Designing a minibinder against GbsR

The target was GbsR, a MarR family DNA-binding transcriptional regulator from Microbacteriaceae, possibly just one domain of it.

Target sequence: MTPEANRLVEAFADAGFPRMPAAALVAVLTSESSALTAAELATELEVSPAAVSGAVRYLQTVGMMTRQRVAGDRRYVYELPEHAWYAASVNNQALYERLASVAETTAASLDVPAARERVLDMAGFFRFVQRRIPDLLDEWNAQRS

Starting binder sequence: ESRAFREALRFLQRNGFFDDDFVDLAREYYEGDEGEREFLREFVELFEADDDEEYAEFFRELLRRL

In silico complex, binder last:
Amino acid sequence: MTPEANRLVEAFADAGFPRMPAAALVAVLTSESSALTAAELATELEVSPAAVSGAVRYLQTVGMMTRQRVAGDRRYVYELPEHAWYAASVNNQALYERLASVAETTAASLDVPAARERVLDMAGFFRFVQRRIPDLLDEWNAQRS
Amino acid sequence: ESRAFREALRFLQRNGFFDDDFVDLAREYYEGDEGEREFLREFVELFEADDDEEYAEFFRELLRRL
Repeated sequence: MTPEANRLVEAFADAGFPRMPAAALVAVLTSESSALTAAELATELEVSPAAVSGAVRYLQTVGMMTRQRVAGDRRYVYELPEHAWYAASVNNQALYERLASVAETTAASLDVPAARERVLDMAGFFRFVQRRIPDLLDEWNAQRS
Repeated sequence: ESRAFREALRFLQRNGFFDDDFVDLAREYYEGDEGEREFLREFVELFEADDDEEYAEFFRELLRRL
């Protein structure tokens, strides 16, 4: 990959995204075809088939990669689904919901009122963000049209 | 190729980790006894990183038989 593409990978990693999945995602994003086979990913990333399998499995699980059968071929191509950023946002929504829920339970067990209030404030913020994600995505999609 | 290697490929395919093209790619990439050991080691590491201990132990056992 180019130095510029590698900088994007590092930005994803710095944000907490696993590096090998980030590299696979960036390889697809920056490719001419916007779709790569397993062999092309292995070549582009200079990694083993096992590493590619782990990376694309992660991306598929979080909704940021799909595979399509190449017509007349046994091979699959891996590509970004049309609604990848929505899927990524839904996954973050589940994370925020879990954090808020655990925080609320934790706060109920705290004896110090100031600590309880700080934890509940954090939970309230995560629930606020969680509720607003669908509206933000609707706004984004309206701008793209 | 060894029985352990074929068993690993079948396991990965059945459990959704490999499609037919990954099976073909692995057969081309992991050549000979050392290639097959590398393959099994890599999956032990991948499953350990994912906390999939049952899968990791399965691949460790295949590696011991190889």

All structures and outcomes here were computed by a prediction model, not measured, and real binding may differ.

We began with Leu46→Val, in the binder's third helix, where leucine rested against target Ala50. The variant came out behind the starting design in the prediction. Valine made no steady contact with the target, probably because its shorter side chain could not span the gap.

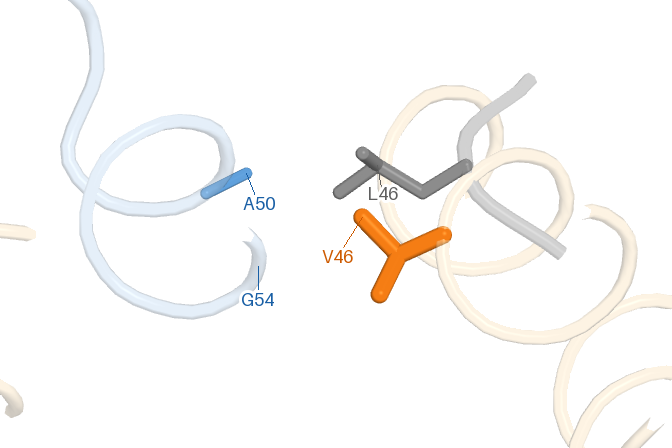
Leu46→Val near target Ala50 and Gly54, with the old side chain gray, the new one orange and target residues blue. Only one of the repeated predictions is pictured each time, with dashes for its possible hydrogen bonds; the discussion ignores those that don't recur across predictions.

Trial 2 was Phe17→Asn, in the loop before the binder's second helix. Phenylalanine lay against target Arg57, and its backbone hydrogen-bonded to target Ser53. The prediction was essentially unchanged, so the starting design remained the current lead. Asparagine only grazed target Arg57 and Gln60, and the contacts do not explain why that cost so little.

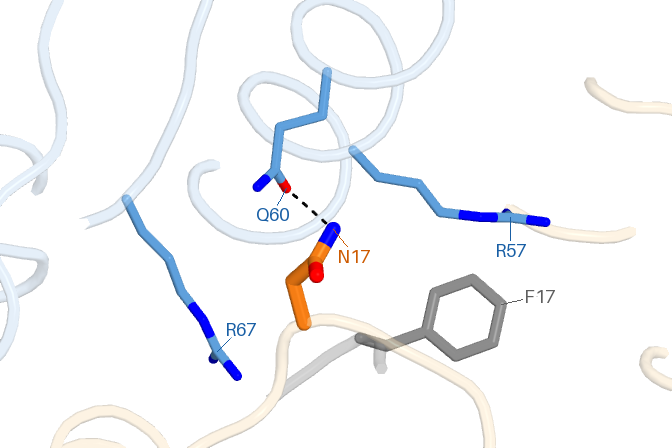
Phe17→Asn with target Arg57, Gln60 and Arg67, the old binder laid onto the new pose.

Trial 3 combined Phe17→Ser + Phe18→Pro + Leu46→Lys. The original residues touched target Ser53 and Arg57, Ser53, and Ala50, respectively. By the model, this variant was far less likely to bind, and it could not be placed reliably on the target. Removing hydrophobic side chains while constraining the loop with proline may have been too disruptive.

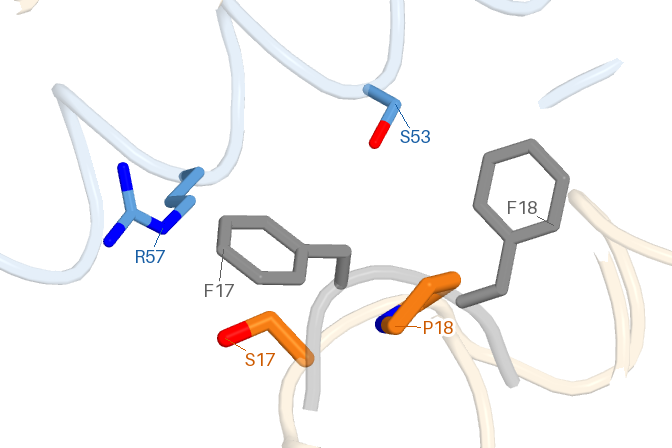
Phe17→Ser and Phe18→Pro near target Ser53 and Arg57, the variant laid onto the earlier pose.

Next came Asp20→Gly, at the start of the second helix, where aspartate formed a salt bridge with target Arg74. The modelled interface deteriorated. Glycine hardly reached the arginine. The lost charge pair was the likely cause, though glycine can also loosen a helix.

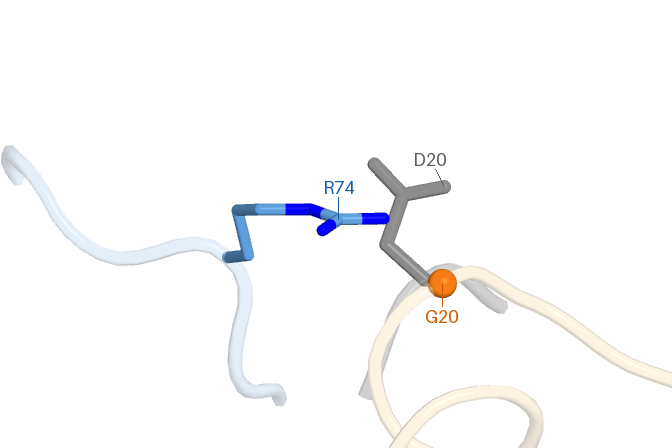
Asp20→Gly beside target Arg74.

Trial 5 was Asp21→Glu + Asp24→Arg + Glu57→Arg. Asp21 lay against target Arg75 and hydrogen-bonded to the backbone of target Tyr76, Asp24 paired with target Arg74, and the binder's Glu57 had no steady partner. The prediction put this variant behind. Glu21 touched target Ala39 and Arg75 but lacked the hydrogen bond, and neither new arginine engaged the target. Placing a positive charge near target Arg74 plausibly contributed.

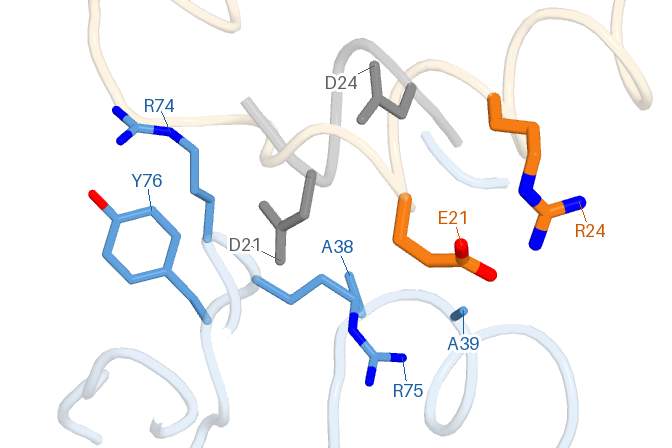
Asp21→Glu and Asp24→Arg with target Ala38, Ala39, Arg74, Arg75 and Tyr76.

In trial 6 the edits were Phe17→Tyr + Tyr29→Met + Leu46→Tyr. Phe17 met target Ser53 and Arg57, Tyr29 covered target Ser48 and Pro49, and Leu46 touched target Ala50. The model judged the result less likely to bind. Tyr17 kept the old contacts and Tyr46 added target Gly54, but Met29 held only Pro49. Elsewhere, binder Gly16 and Asp21 gained hydrogen bonds to target Arg57 and Tyr78, while binder Asp19 and Asp21 let go of target Tyr76 and binder Tyr30 of target Ser48. Those losses apparently outweighed the gains.

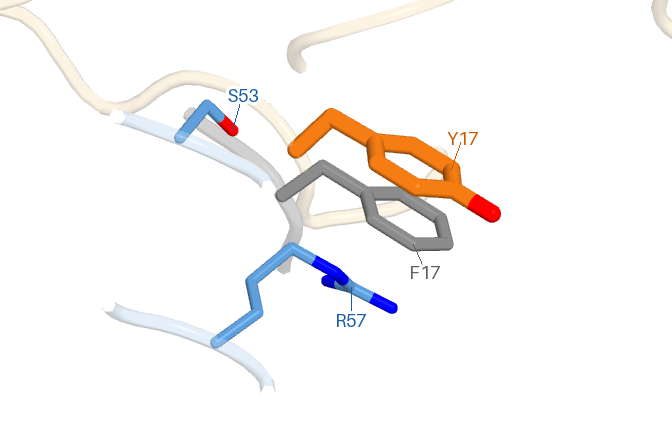
Phe17→Tyr with target Ser53 and Arg57.

Trial 7 made the edit Asp19→Asn. This loop aspartate formed a salt bridge with target Arg67, leaned on target Tyr76 and hydrogen-bonded to target Tyr78. The variant fell behind in the prediction. Asparagine still touched the same residues and kept the hydrogen bond, but the salt bridge was gone. Because the two side chains are so similar in shape, the charge itself seemed to matter.

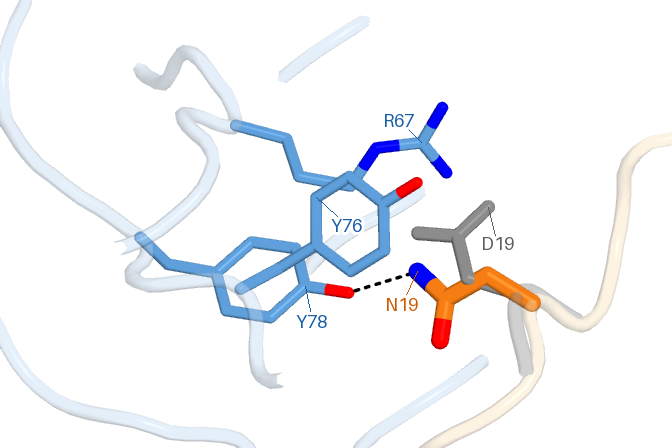
Asp19→Asn among target Arg67, Tyr76 and Tyr78.

Then came Phe18→Trp + Asp24→Val + Phe43→Pro, replacing residues that contacted target Ser53, Arg74 and Ala50, in that order. The modelled interface deteriorated sharply, and no dependable pose emerged. Proline probably disturbed the third helix, although the bulkier ring and the lost acid could also have contributed.

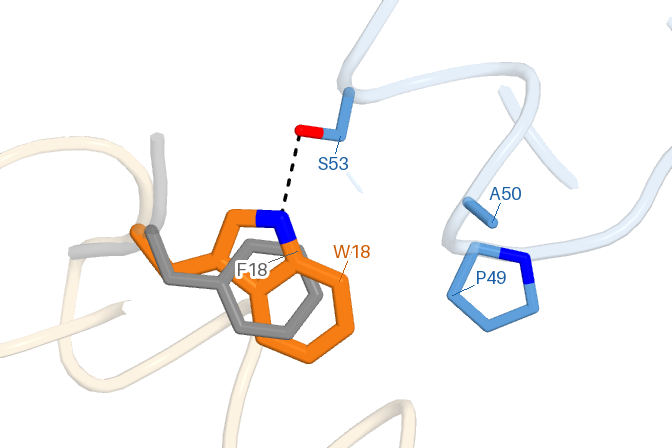
Phe18→Trp near target Pro49, Ala50 and Ser53.

Trial 9 was Phe22→Leu + Leu25→Ile + Tyr30→Gly. Phe22 sat among target Ala38, Val52, Ser53 and Tyr78, and Leu25 against target Ala38, Ala39 and Pro49. Tyr30 lay on Pro49 and hydrogen-bonded to target Ser48 and the backbone of target Ala50. This variant came out far behind, with the model unsure where it would sit. Reshaping the central packing while deleting the tyrosine side chain likely left too little to anchor it.

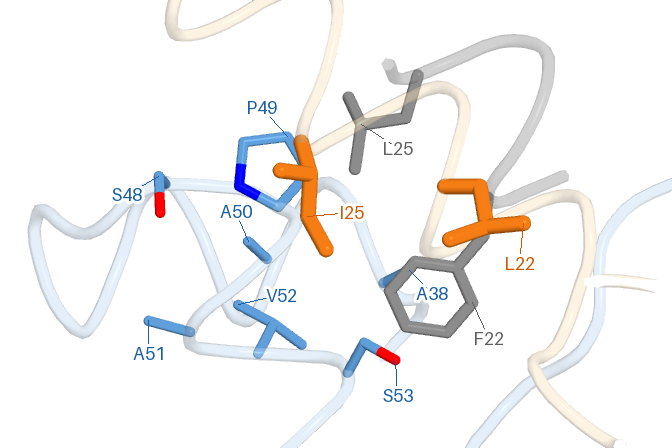
Phe22→Leu and Leu25→Ile near target Ala38 and Ser48 through Ser53, the variant laid onto the earlier pose.

Trial 10 was Phe17→Trp, at the position that touched target Arg57 and hydrogen-bonded to target Ser53. By the model, this design was more likely to bind, and it became the current lead. Tryptophan preserved those contacts, and the backbone of binder Gly16 gained a hydrogen bond to Arg57. The broad indole ring may have made a better platform for the arginine. Since asparagine had matched phenylalanine, a ring seemed to be optional here, with tryptophan offering a bonus.

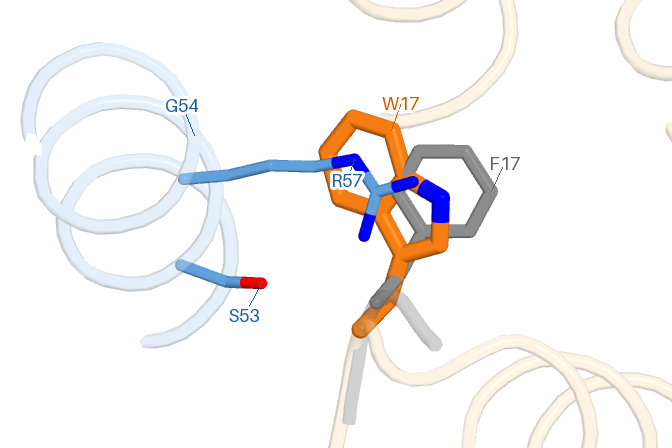
Phe17→Trp with target Ser53, Gly54 and Arg57.

With Trp17 in place, trial 11 made the edit Phe18→Met, where the ring rested on target Ser53. The variant came out level with the current lead and was not kept. Methionine only brushed Ser53, but binder Asn15 gained a backbone hydrogen bond to target Arg57, and binder Asp19 and Phe22 added packing on target Arg67 and Pro49, respectively. These shifts may have balanced out.

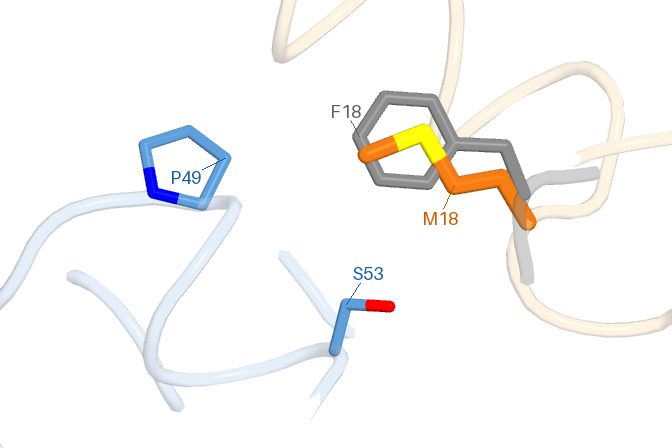
Phe18→Met near target Pro49 and Ser53.

Trial 12 was Asp50→Gln, in the third helix. This aspartate had paired with target Arg57 in the starting design but had no steady contact in the current lead. The prediction scarcely moved, and the edit was set aside. Glutamine found no partner either, although binder Asn15 again bonded to Arg57. The acid was apparently dispensable by this stage.

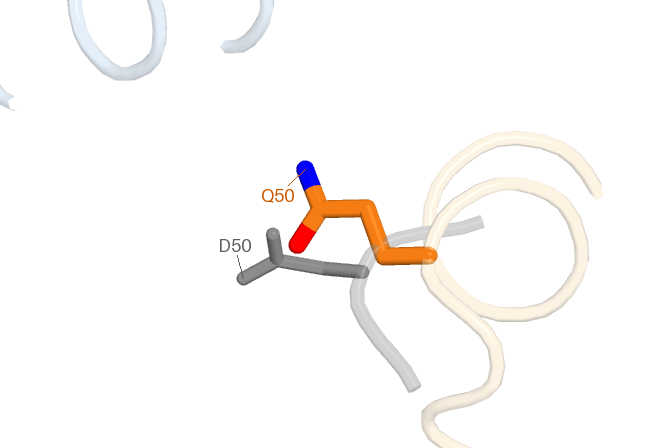
Asp50→Gln, with no target residue close enough to be drawn.

Trial 13 brought together Phe22→Met + Phe43→Met + Asp50→Gln. Phe22 filled the space among target Ala38, Val52, Ser53, Val56 and Tyr78, Phe43 touched target Ala50, and Asp50 was unengaged. The modelled interface deteriorated greatly. Met22 touched target Ala38, Pro49 and Val52, Met43 stayed on Ala50, and Gln50 hydrogen-bonded to target Arg57. Binder Asp21 lost its bond to target Tyr76, and binder Leu46 left Ala50. As Gln50 alone had been neutral, suspicion fell on one or both methionines.

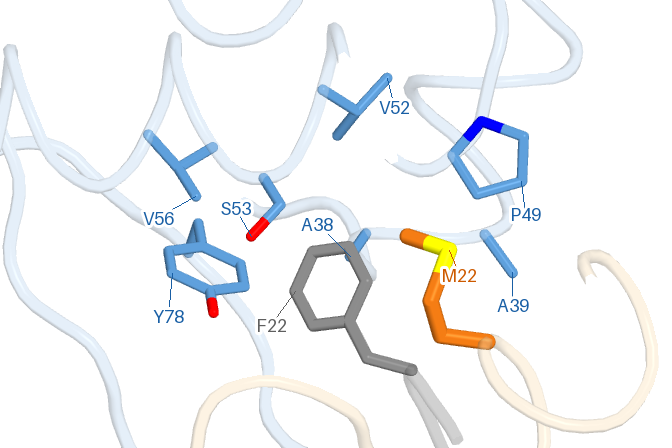
Phe22→Met with target Ala38, Ala39, Pro49, Val52, Ser53, Val56 and Tyr78.

Next was Asp19→Lys + Phe22→Tyr + Ala26→Ile. Asp19 engaged target Arg67 and Tyr76, Phe22 occupied its largely nonpolar patch, and Ala26 just grazed target Pro49. The model found this variant much less likely to bind and gave no trustworthy placement. Repulsion between lysine and Arg67 would fit the earlier asparagine result, but the larger side chains at 22 and 26 might also have crowded the interface.

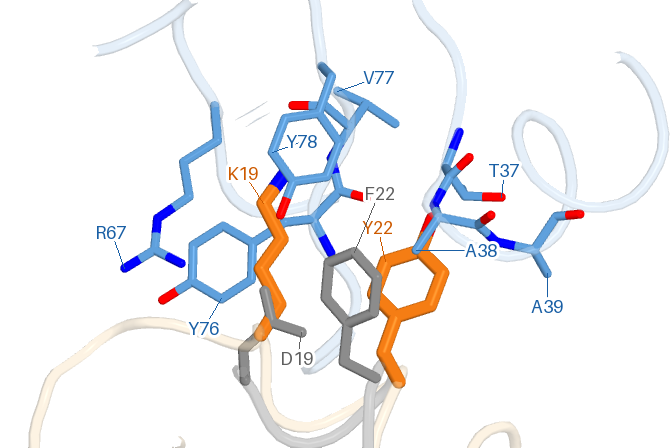
Asp19→Lys and Phe22→Tyr near target Ala38, Arg67, Tyr76 and Tyr78, the variant laid onto the earlier pose.

Trial 15 was Asp21→Val + Ala26→Met + Glu42→Asp. Asp21 contacted target Arg75 and the Tyr76 backbone, Ala26 skimmed target Pro49, and Glu42 hydrogen-bonded to target Ser48 while touching target Ala50. The prediction left this variant far behind. Val21 lay against target Arg74 and Arg75 without a hydrogen bond, Met26 pressed on Pro49, and the shorter Asp42 hardly reached its partners. Binder Trp17 and Phe18 lost their hold on target Ser53, and binder Tyr30 its bond to Ala50. The added nonpolar contact seemed a poor exchange for those hydrogen bonds.

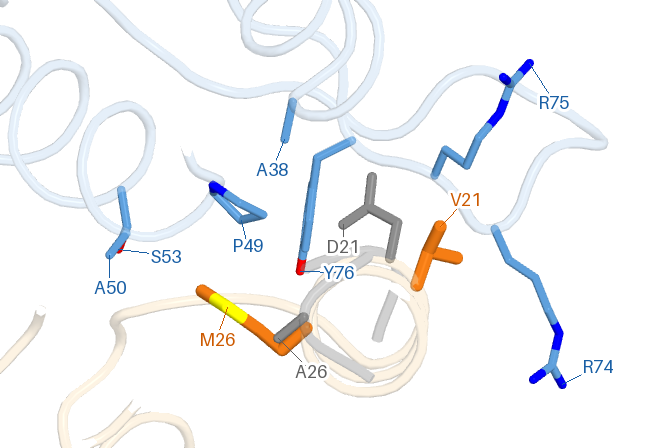
Asp21→Val and Ala26→Met with target Pro49, Arg74, Arg75, Tyr76 and nearby residues.

In trial 16 the edits were Asp21→Phe + Tyr29→Ile + Tyr30→Arg. The aspartate held target Arg75 and Tyr76, while the tyrosines covered target Ser48 and Pro49, with Tyr30 also bonding to target Ala50. Binding became far less likely, by the model, and the pose was uncertain. Anchors at both ends of the second helix had changed together, which probably explained the collapse.

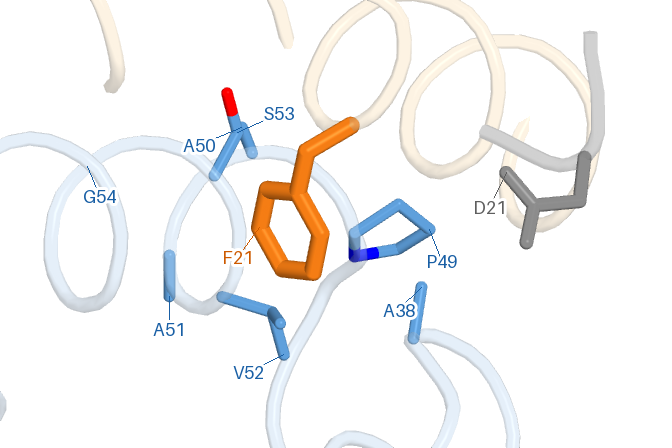
Asp21→Phe with target Ala38 and Pro49 through Gly54, the variant laid onto the earlier pose.

Trial 17 combined Phe18→Met + Phe22→Met + Asp50→Gln. Phe18 rested on target Ser53, Phe22 sat among target Ala38, Val52, Ser53, Val56 and Tyr78, and Asp50 had no steady partner. The modelled interface improved, and this became the current lead. Met18 lightly touched target Pro49 and Ser53, Met22 settled against Ala38, Ser53 and Tyr78, and Gln50 stayed free. Binder Asn15 bonded to target Arg57 and binder Asp19 packed against target Arg67, while binder Leu46 left target Ala50.

Met18 and Gln50 had each been neutral alone, but Met22 was never tried by itself, so the credit belonged to the combination. Perhaps the flexible methionines fitted well together. The contrast with trial 13 suggested that Met43 had been harmful there, or that Met22 needed Met18 beside it.

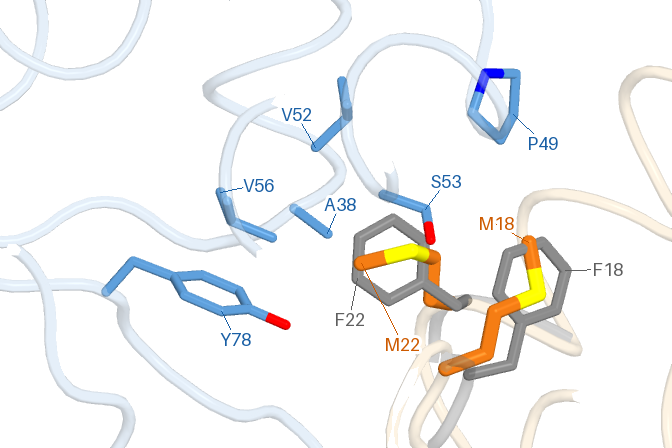
Phe18→Met and Phe22→Met with target Ala38, Pro49, Val52, Ser53, Val56 and Tyr78.

Trial 18 made the edit Asp52→Leu, at a binder loop position with no steady target contact. The design was about as likely to bind as before, by the model, and the current lead stood. Leucine also stayed clear of the target, which probably explained the small effect. Binder Leu46 regained target Ala50, while binder Asn15 lost its bond to target Arg57.

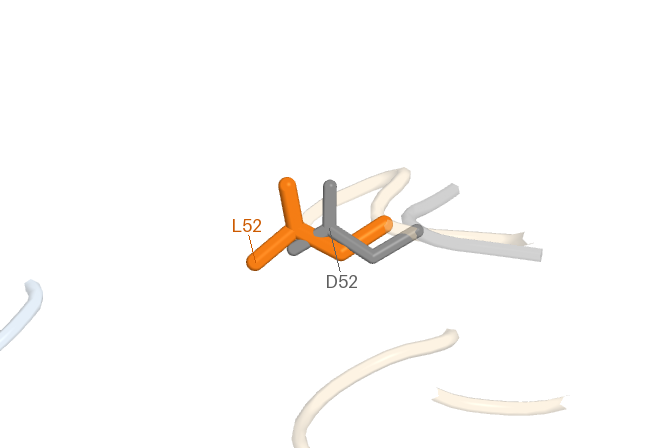
Asp52→Leu, with no target residue near enough to appear.

Trial 19 was Asp33→Arg + Phe43→Met + Leu46→Val. Asp33 had no steady partner, Phe43 lay on target Ala50 and Ser53, and Leu46 now touched target Gly54. The variant came out far behind in the prediction. Arg33 stayed unengaged, Met43 kept only Ala50, and Val46 still touched Gly54. Binder Met22, Phe39 and Phe47 picked up target Val52, Ala50 and Arg57, respectively, but the binder's backbone bonds to Arg57 and Asp19's packing on target Arg67 disappeared. Val46 had hurt alone and Met43 had appeared in another large setback, so both were plausible causes.

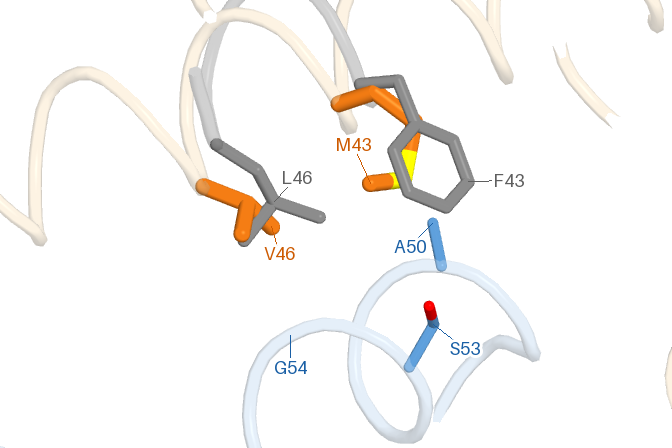
Phe43→Met and Leu46→Val with target Ala50, Ser53 and Gly54.

The best design overall was that of trial 17, carrying Phe17→Trp + Phe18→Met + Phe22→Met + Asp50→Gln. It came out far ahead of the start in the prediction, with a confidently modelled interface.

Final binder sequence: ESRAFREALRFLQRNGWMDDDMVDLAREYYEGDEGEREFLREFVELFEAQDDEEYAEFFRELLRRL

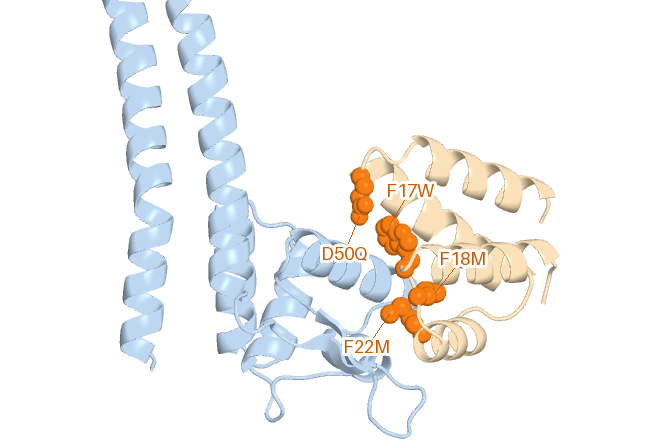
The final complex, with the target pale blue, the binder pale orange and the side chains that differ from the start as orange spheres.

So what did this target want? The predictions favored acids facing its arginines: binder Asp19 at target Arg67, binder Asp20 and Asp24 at target Arg74, and binder Asp21 at target Arg75 and the Tyr76 backbone. Single edits supported the first two directly. At target Arg57, they favored tryptophan at binder position 17, with the neighboring backbone supplying hydrogen bonds, and needed no acid at position 50.

Across the target's small helical side chains, the predictions favored hydrophobic cover: binder Met22, accompanied by Met18, near target Ala38, Ser53 and Tyr78, binder Leu25 over target Ala38, Ala39 and Pro49, and binder Phe43 and Leu46 along target Ala50 to Gly54. Binder Tyr29, Tyr30 and Glu42 held the edge around target Ser48 with ring packing and hydrogen bonds. Apart from Leu46, the evidence for these positions came from combined edits and was less certain.

The predictions argued against removing the acids at 19 and 20 or shortening Leu46. More tentatively, they disfavored positive charges facing the target's arginines, prolines in the contacting loop or helix, methionine at 43, and trading the hydrogen bonds of Asp21, Tyr30 and Glu42 for extra nonpolar contact.